The target was thioredoxin from Eubacteriales.

Target sequence: MSERIIHATVANFDELVKKDGLCLVDFWANWCGPCKMLAPVIEQYVGENKDITVLKVDVDEEEALARRFGIMSIPTLILFKDGSEVAKDVGYKNLQQLNMFVENNK

Starting binder sequence: DPEYDKNGASLIIFFDEEPGYSMVINFEYEGDTLYFSASLRKNGEVLAEVTKEATEEDLEMMDLVKNFDSLSEEEKQRLLDYIKEQLERYR

Backbone model:
């Protein structure tokens, strides 16, 4: 299940997001209530949608990535298509909302 | 979670002038009750924290947190002042 959910770091982020296809980046932290609620939704989404990779960026461990993207509010989802950012949204999403976010922007 | 509005978010502010320091607003359910917390952290360690049942004012801050990228500098400063006030009020 988690093979397409990858913990991204400053060192590998650029390589991982530049792959062809859809990549969803999730900026999160261990203490973040809404992030904890989003985690199982992302697991379910990836299980039902085989053509997307998810990168999880822990803002406490990867402060430089959070700063690079100007991330202050979490969870923040950024959708990349073929290496280019195509959408960004802040806050918890249920499965239906996550499906719509990806579908509307791919 | 009806009180959460399904689009809840939390805030972390990193300080340039004091490396390793951050301030956090967090919202989290314990059972059916939504809690607000504000904290000051250094290198991942909590130095000060207040946790309480979320008030209407705290929920107004959640709206600002969700729209942080669109906030004026005055609104951003209001959030910072709010965190400091919470930490001082509830020591």
């Amino acid at each position: 299940m988690s093979e397409r959910i990858i913990h991204a770091t400053v060192a590998n982020f650029d390589e991982l997001v530049k792959k062809d296809g859809l990549c969803l980046v999730d900026f999160w932290a261990n203490w973040c209530g809404p992030c904890k609620m989003l985690a199982p939704v992302i697991e379910q989404y990836v299980g039902e949608n085989k053509d997307i990779t998810v990168l999880k960026v822990d803002v406490d461990e990867e402060e430089a990535l959070a700063r690079r993207f100007g991330i202050m509010s979490i969870p923040t989802l950024i959708l990349f298509k073929d290496g280019s950012e195509v959408a960004k949204d802040v806050g918890y999403k249920n499965l239906q909302q996550l499906n719509m976010f990806v579908e509307n922007n791919k | 979670d009806p009180e959460y509005d399904k689009n809840g978010a939390s805030l972390i502010i990193f300080f340039d002038e004091e490396p390793g320091y951050s301030m956090v607003i967090n919202f989290e359910y314990e059972g059916d009750t939504l809690y607000f917390s504000a904290s000051l952290r250094k290198n991942g360690e909590v130095l000060a924290e207040v946790t309480k049942e979320a008030t209407e004012e705290d929920l107004e801050m959640m709206d600002l947190v969700k729209n942080f990228d669109s906030l004026s500098e005055e609104e951003k400063q209001r959030l910072l002042d709010y965190i400091k006030e919470q930490l001082e009020r509830y020591r």

Every structure and binding outcome described here was computed, and none was measured in an experiment.

The first step, F27L in the binder's second strand, was expected to reduce affinity sharply. F27 had only grazed target G33 and P34, and leucine made no lasting contact. Binder I12 and F14 also lost their packing against target V59, suggesting that the ring helped position other interface residues. The starting design remained the incumbent.

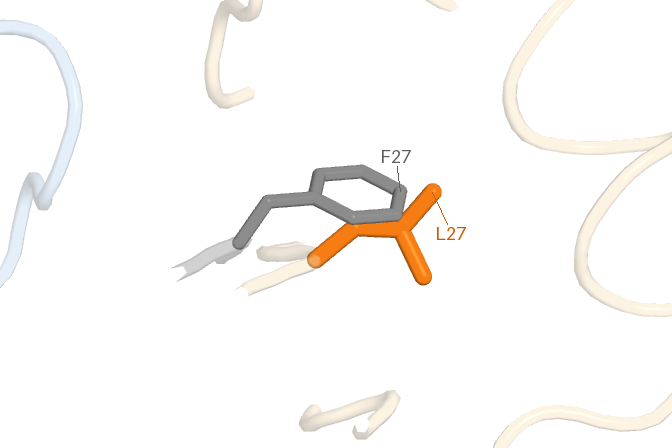
F27L, with no target residue near enough to draw; close-ups show the old side chain in gray, the new one in orange and target residues in blue. The close-ups each come from a single predicted structure, whose polar contacts are dashed; a bond that most other predictions lack is treated as absent in the text.

Together, K6N, E28G and R41K scored far below the incumbent. Binder E28 had formed a salt bridge with target K36, R41 had rested against target W31, and K6 had been peripheral. The variant could not be placed reliably, and no single swap could be blamed.

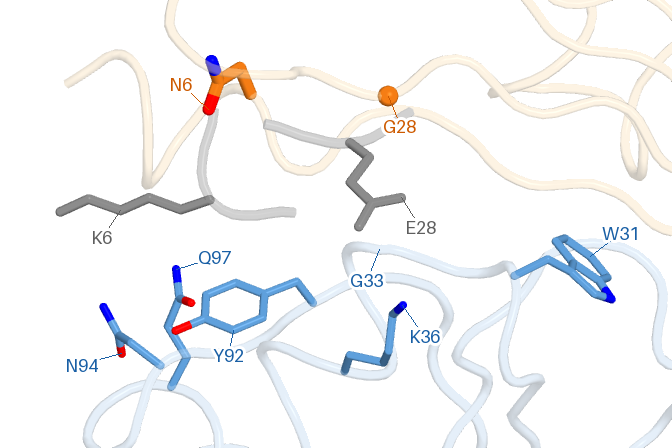
E28G and K6N, with target W31, G33, K36, Y92, N94 and Q97.

M62R, in the binder's second helix, was predicted to bind more tightly and became the incumbent. Neither side chain held a steady contact with the target. Nearby, binder K66 gained packing against target V90, while binder S10 lost its packing against target W31. Any benefit was probably indirect.

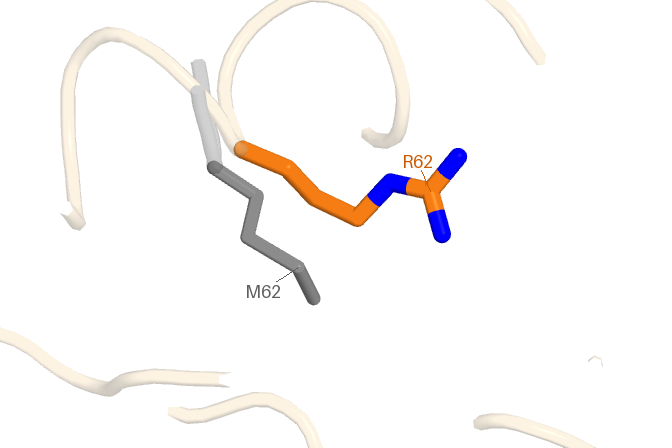
M62R, with no target residue close enough to show.

The combination of K6L, A9M and V24I was expected to reduce affinity greatly. Binder K6 had skirted target Y92, A9 had sat beside target P34, I74 and P75, and V24 had leaned on target W31. Methionine may have crowded the space around A9, but no dependable binding arrangement emerged to test that idea.

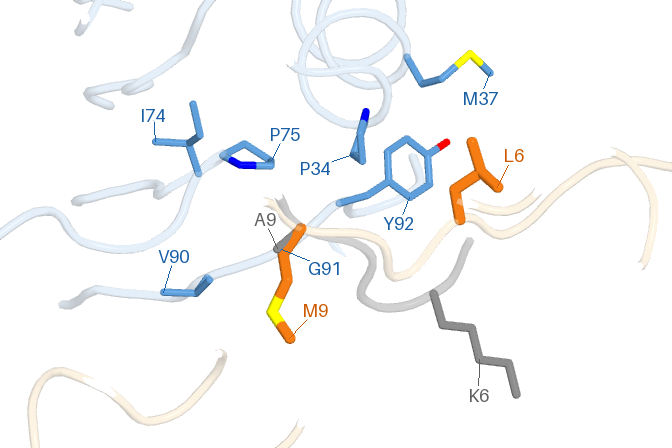
A9M and K6L, with target P34, I74, P75, V90 and Y92.

S10G, in the loop before the binder's first strand, scored far below the incumbent. Serine had made a backbone hydrogen bond with target I74, which glycine merely brushed. The binder shifted, and its G8 lost a backbone bond to target Y92. Glycine's flexibility may have loosened a loop that needed a defined shape.

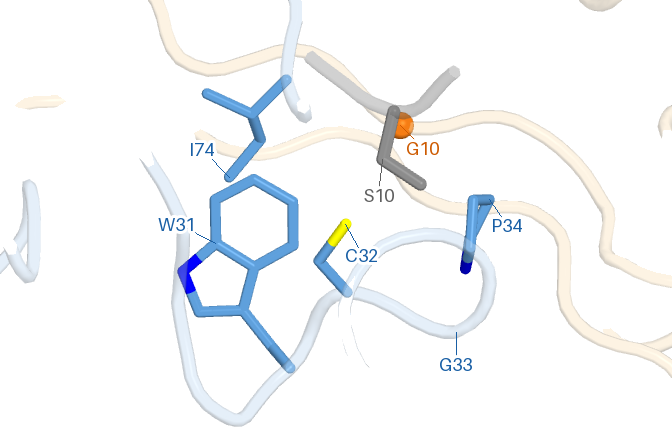
S10G, with target W31, C32, G33, P34 and I74.

G8P, in the same loop, left predicted affinity about the same and was not kept. Proline preserved the backbone bond with target Y92 and added packing against target P34 and Y92, while binder N7 gained hydrogen bonds to target Y92 and Q97. The rigid ring appeared to fit, but the added contacts brought no clear gain.

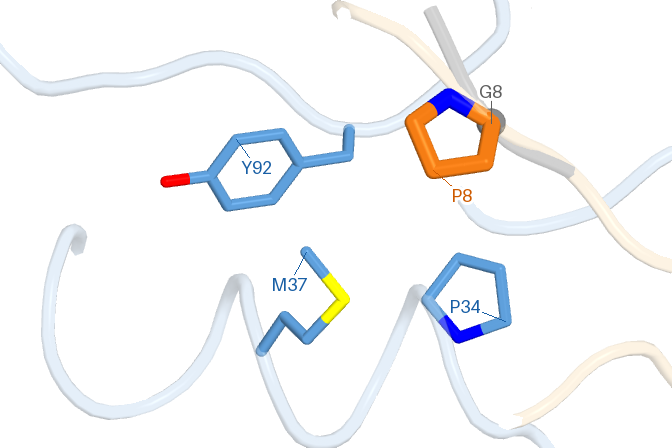
G8P, with target P34, M37 and Y92.

M23L, in the second strand, scored level with the incumbent and was set aside. Neither methionine nor leucine engaged the target steadily, consistent with a conservative swap outside the interface, although binder S10 regained contact with target W31.

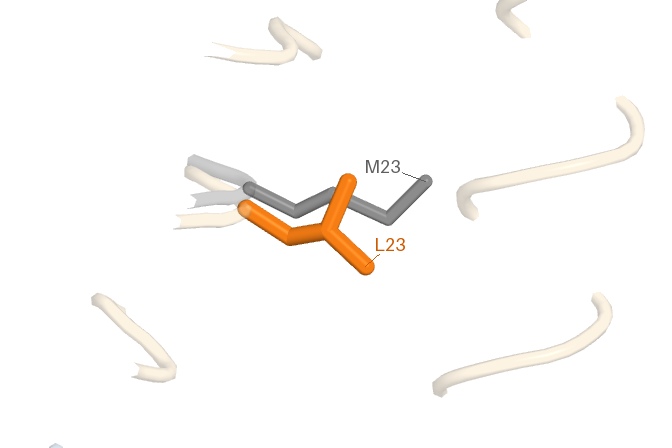
M23L, with no target residue within drawing range.

With F68N in the second helix, the binder was predicted to bind much more weakly. Phenylalanine had lain against target M72, whereas the smaller, polar asparagine found no stable partner. Binder N26 also lost contacts with target W31, C32 and G33. The target's methionine appeared to need a hydrophobic cover.

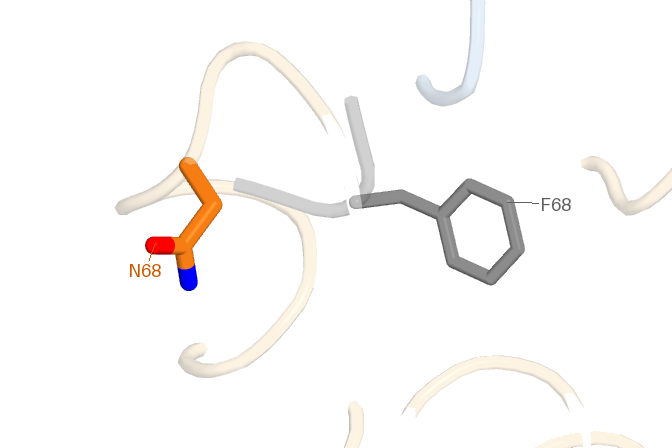
F68N, with the old binder overlaid on the new pose and no target residue near enough to draw.

F14Y, in the first strand, scored far below the incumbent. Phenylalanine had packed against target V59 and E63; tyrosine hydrogen-bonded to the V59 backbone and lay against target E63, A66 and R67. However, binder G8 and N26 lost their bonds to target Y92 and G33, respectively. Accommodating the hydroxyl may have cost more elsewhere than it gained locally.

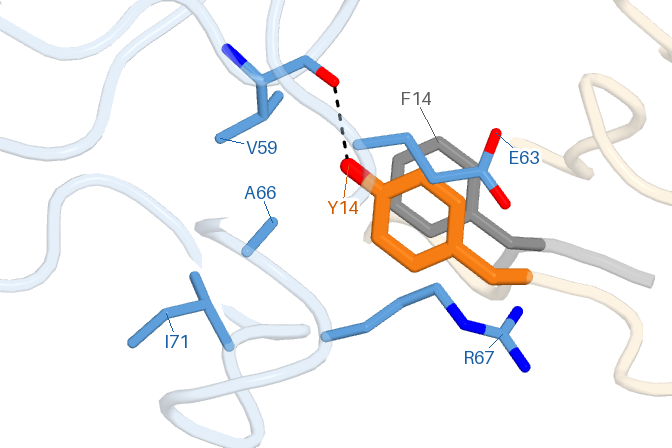
F14Y, with target V59, E63, A66, R67 and I71.

The loop swap A9S was expected to reduce affinity substantially. Alanine had lightly touched a largely nonpolar patch including target P34, I74, P75 and V90. Serine made no steady contact, and the neighboring bond from binder G8 to target Y92 disappeared. A hydroxyl was probably a poor match for this patch.

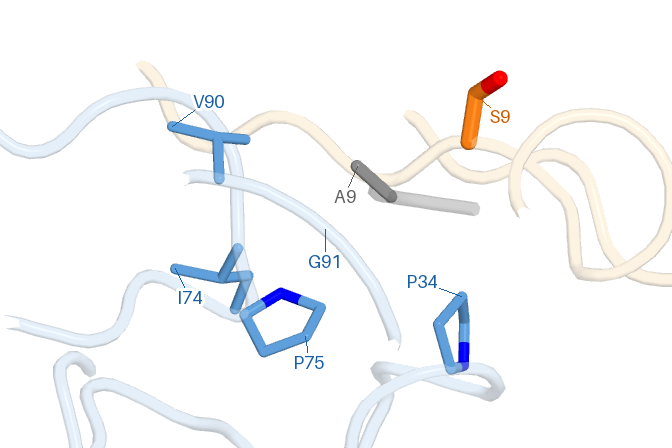
A9S, with target P34, I74, P75, V90 and G91.

I12F, in the first strand, was predicted to bind far more weakly. Phenylalanine retained isoleucine's packing against target W31 and V59 and its backbone bond with target M72, and added packing against target I71, M72 and I74. The contacts did not explain the result, though the ring may have been too bulky.

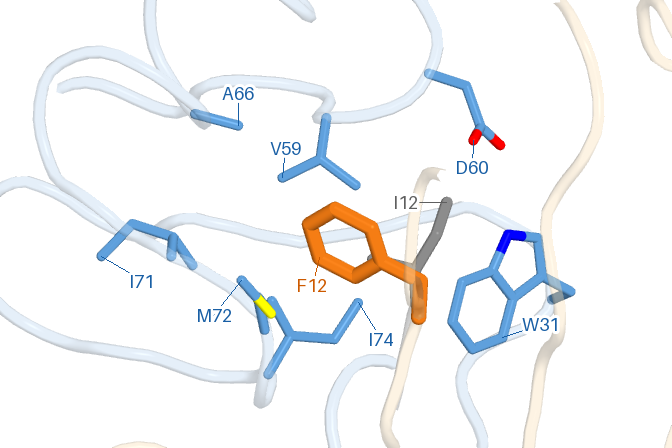
I12F, with target W31, V59, I71, M72 and I74.

A step combining A9L, L11V and R41W scored far below the incumbent and gave no trustworthy model of the complex. It enlarged the small loop alanine, shortened a side chain resting on target M72 and replaced one resting on target W31. Their effects could not be separated.

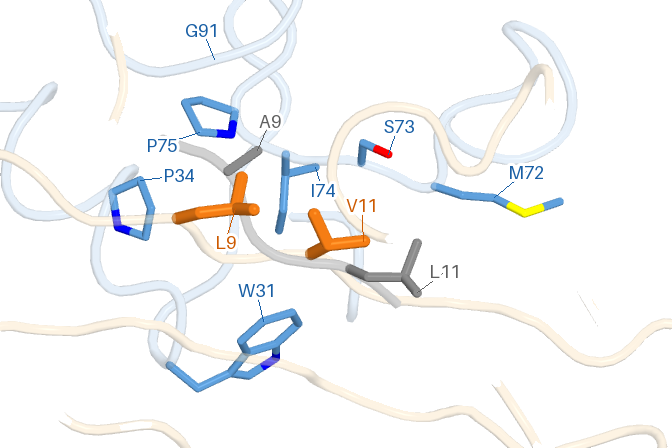
L11V and A9L overlaid on the earlier design's pose, with target W31, P34, M72, S73 and I74.

M23L, S39A and D69N together were expected to enhance affinity, and all three joined M62R in the new incumbent. In the second helix, D69 had only skimmed target G70 and M72, whereas N69 hydrogen-bonded to the G70 backbone, plausibly because an amide can donate a hydrogen bond and a carboxylate cannot. Binder strand positions 23 and 39 had no steady target contact before or after. Binder R41 traded packing against target W31 for a salt bridge with target D60, and binder S10 settled against target W31 and C32. M23L alone had been neutral, but the gain could not be assigned to any one swap.

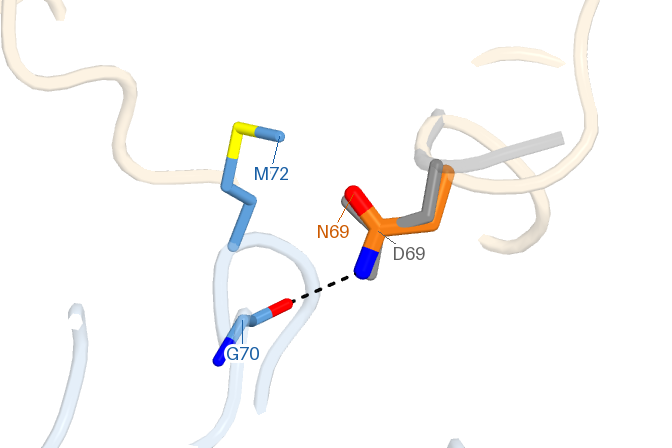
D69N, with target G70 and M72.

R41L, in the third strand, scored below this new incumbent. Leucine gave up the salt bridge with target D60 and formed nothing in its place, suggesting that the charge pair contributed to the interface.

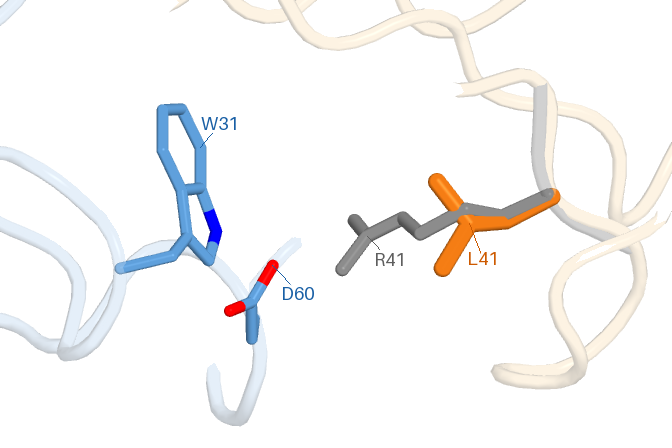
R41L, with target W31 and D60.

The variant carrying N7D, L11D and F68Y was predicted to bind much more weakly. Binder position 7 stayed peripheral, and Y68 still covered target M72. Position 11 exchanged packing against that methionine for a hydrogen bond to target S73, and binder N26 lost its hold on target W31. Placing a charge beside the methionine was a plausible cause, though untested alone.

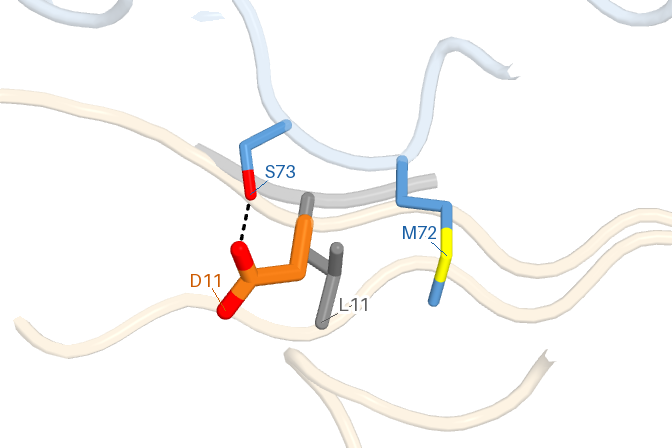
L11D, with target M72 and S73.

Y4W, S10L and V24A jointly scored far below the incumbent. Binder position 4 lost its faint contact with target Y92, while L10 and A24 still met target W31 and L10 kept the backbone bond with target I74. The binder nevertheless moved, breaking the bonds from its G8 to target Y92 and its N26 to target W31, which may have accounted for the decline.

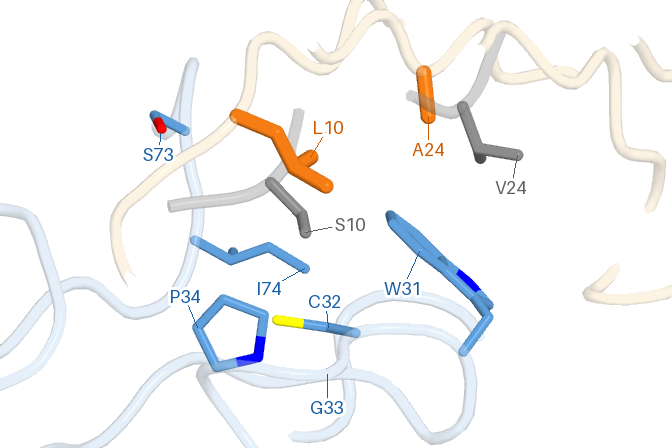
S10L and V24A, with target W31, C32, P34, S73 and I74.

Introducing S10D, E28D and N67D was expected to reduce affinity steeply. Binder D10 kept serine's contacts and added a bond to the target G33 backbone, while binder N26 lost its own bond there. The shorter D28 no longer formed a salt bridge with target K36, and position 67 lost a marginal contact with target S73. Matching charge without matching reach may have been part of the problem.

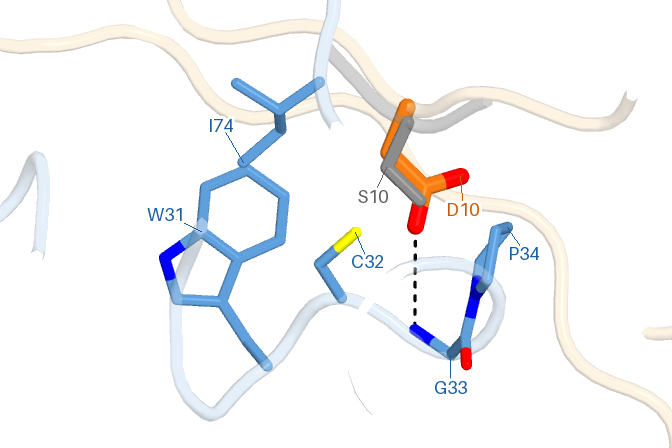
S10D, with target W31, C32, G33, P34 and I74.

With S10V, F14V and I25P, the design scored far below the incumbent. Binder V10 kept the backbone bond to target I74, but V14 lost the packing against target E63, and P25 lost a slight contact with target W31. The binder shifted, and its N26 also disengaged from W31. Proline may have distorted the second strand, although its effect was not isolated.

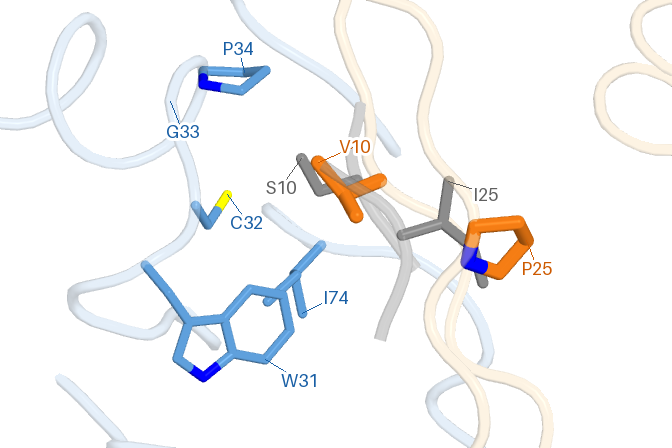
S10V and I25P, with target W31, C32, G33, P34 and I74.

G8R, F14Y and V24R gave a design predicted to bind far more weakly. Binder R8 touched target P34 but lacked glycine's backbone bond to target Y92. R24 stayed against target W31 and added a salt bridge to target D60, yet the binder moved and its N26 lost contact with target C32 and G33. Y14 repeated its earlier contacts and had been strongly unfavorable alone, leaving the arginines' effects uncertain.

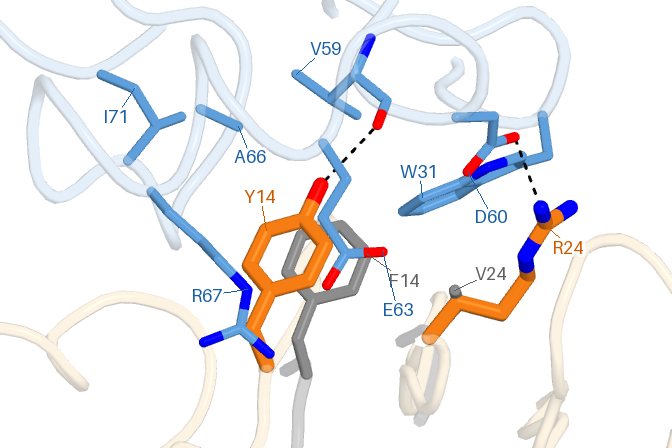
F14Y and V24R, with target W31, V59, D60, E63, A66 and R67.

The best design overall carried M23L, S39A, M62R and D69N. It scored far above the starting binder, and its interface was predicted with confidence.

Final binder sequence: DPEYDKNGASLIIFFDEEPGYSLVINFEYEGDTLYFSAALRKNGEVLAEVTKEATEEDLEMRDLVKNFNSLSEEEKQRLLDYIKEQLERYR

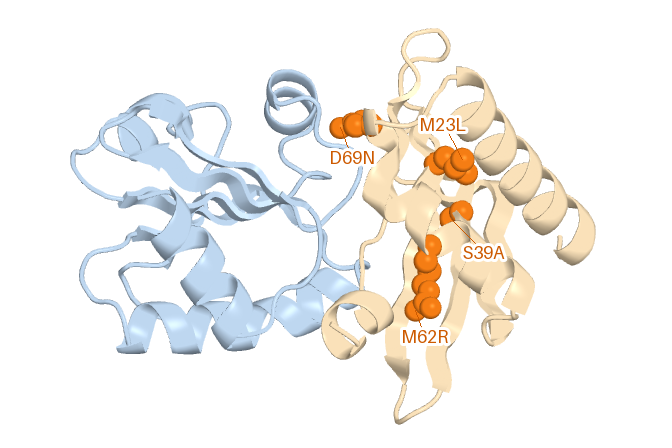
The whole final complex, with the target in pale blue, the binder in pale orange and side chains that differ from the start as orange spheres.

The predictions favored a binder whose loop and first strand paired with the target's backbone: binder G8 with target Y92, S10 with target I74, and I12 with target M72. Glycine or proline served at position 8, while alanine was preferred at 9 and serine at 10. Target W31 was surrounded by binder S10, the aliphatic I12 and V24, and N26, which also hydrogen-bonded to the target backbone at W31 and G33. Target M72 was covered by hydrophobic binder residues L11, I12, I13 and F68. Around this core, the favored design paired binder D16, E28 and R41 with target R67, K36 and D60, respectively, offered binder N69 to the target G70 backbone, and carried arginine at 62 without direct contact.

The predictions argued against adding a hydroxyl at binder position 9 or 14, a ring at 12 or glycine at 10, and against removing the ring at 27 or 68 or the charge at 41. They favored preserving the backbone pairing and the binder's N26 contacts over gaining new contacts at their expense.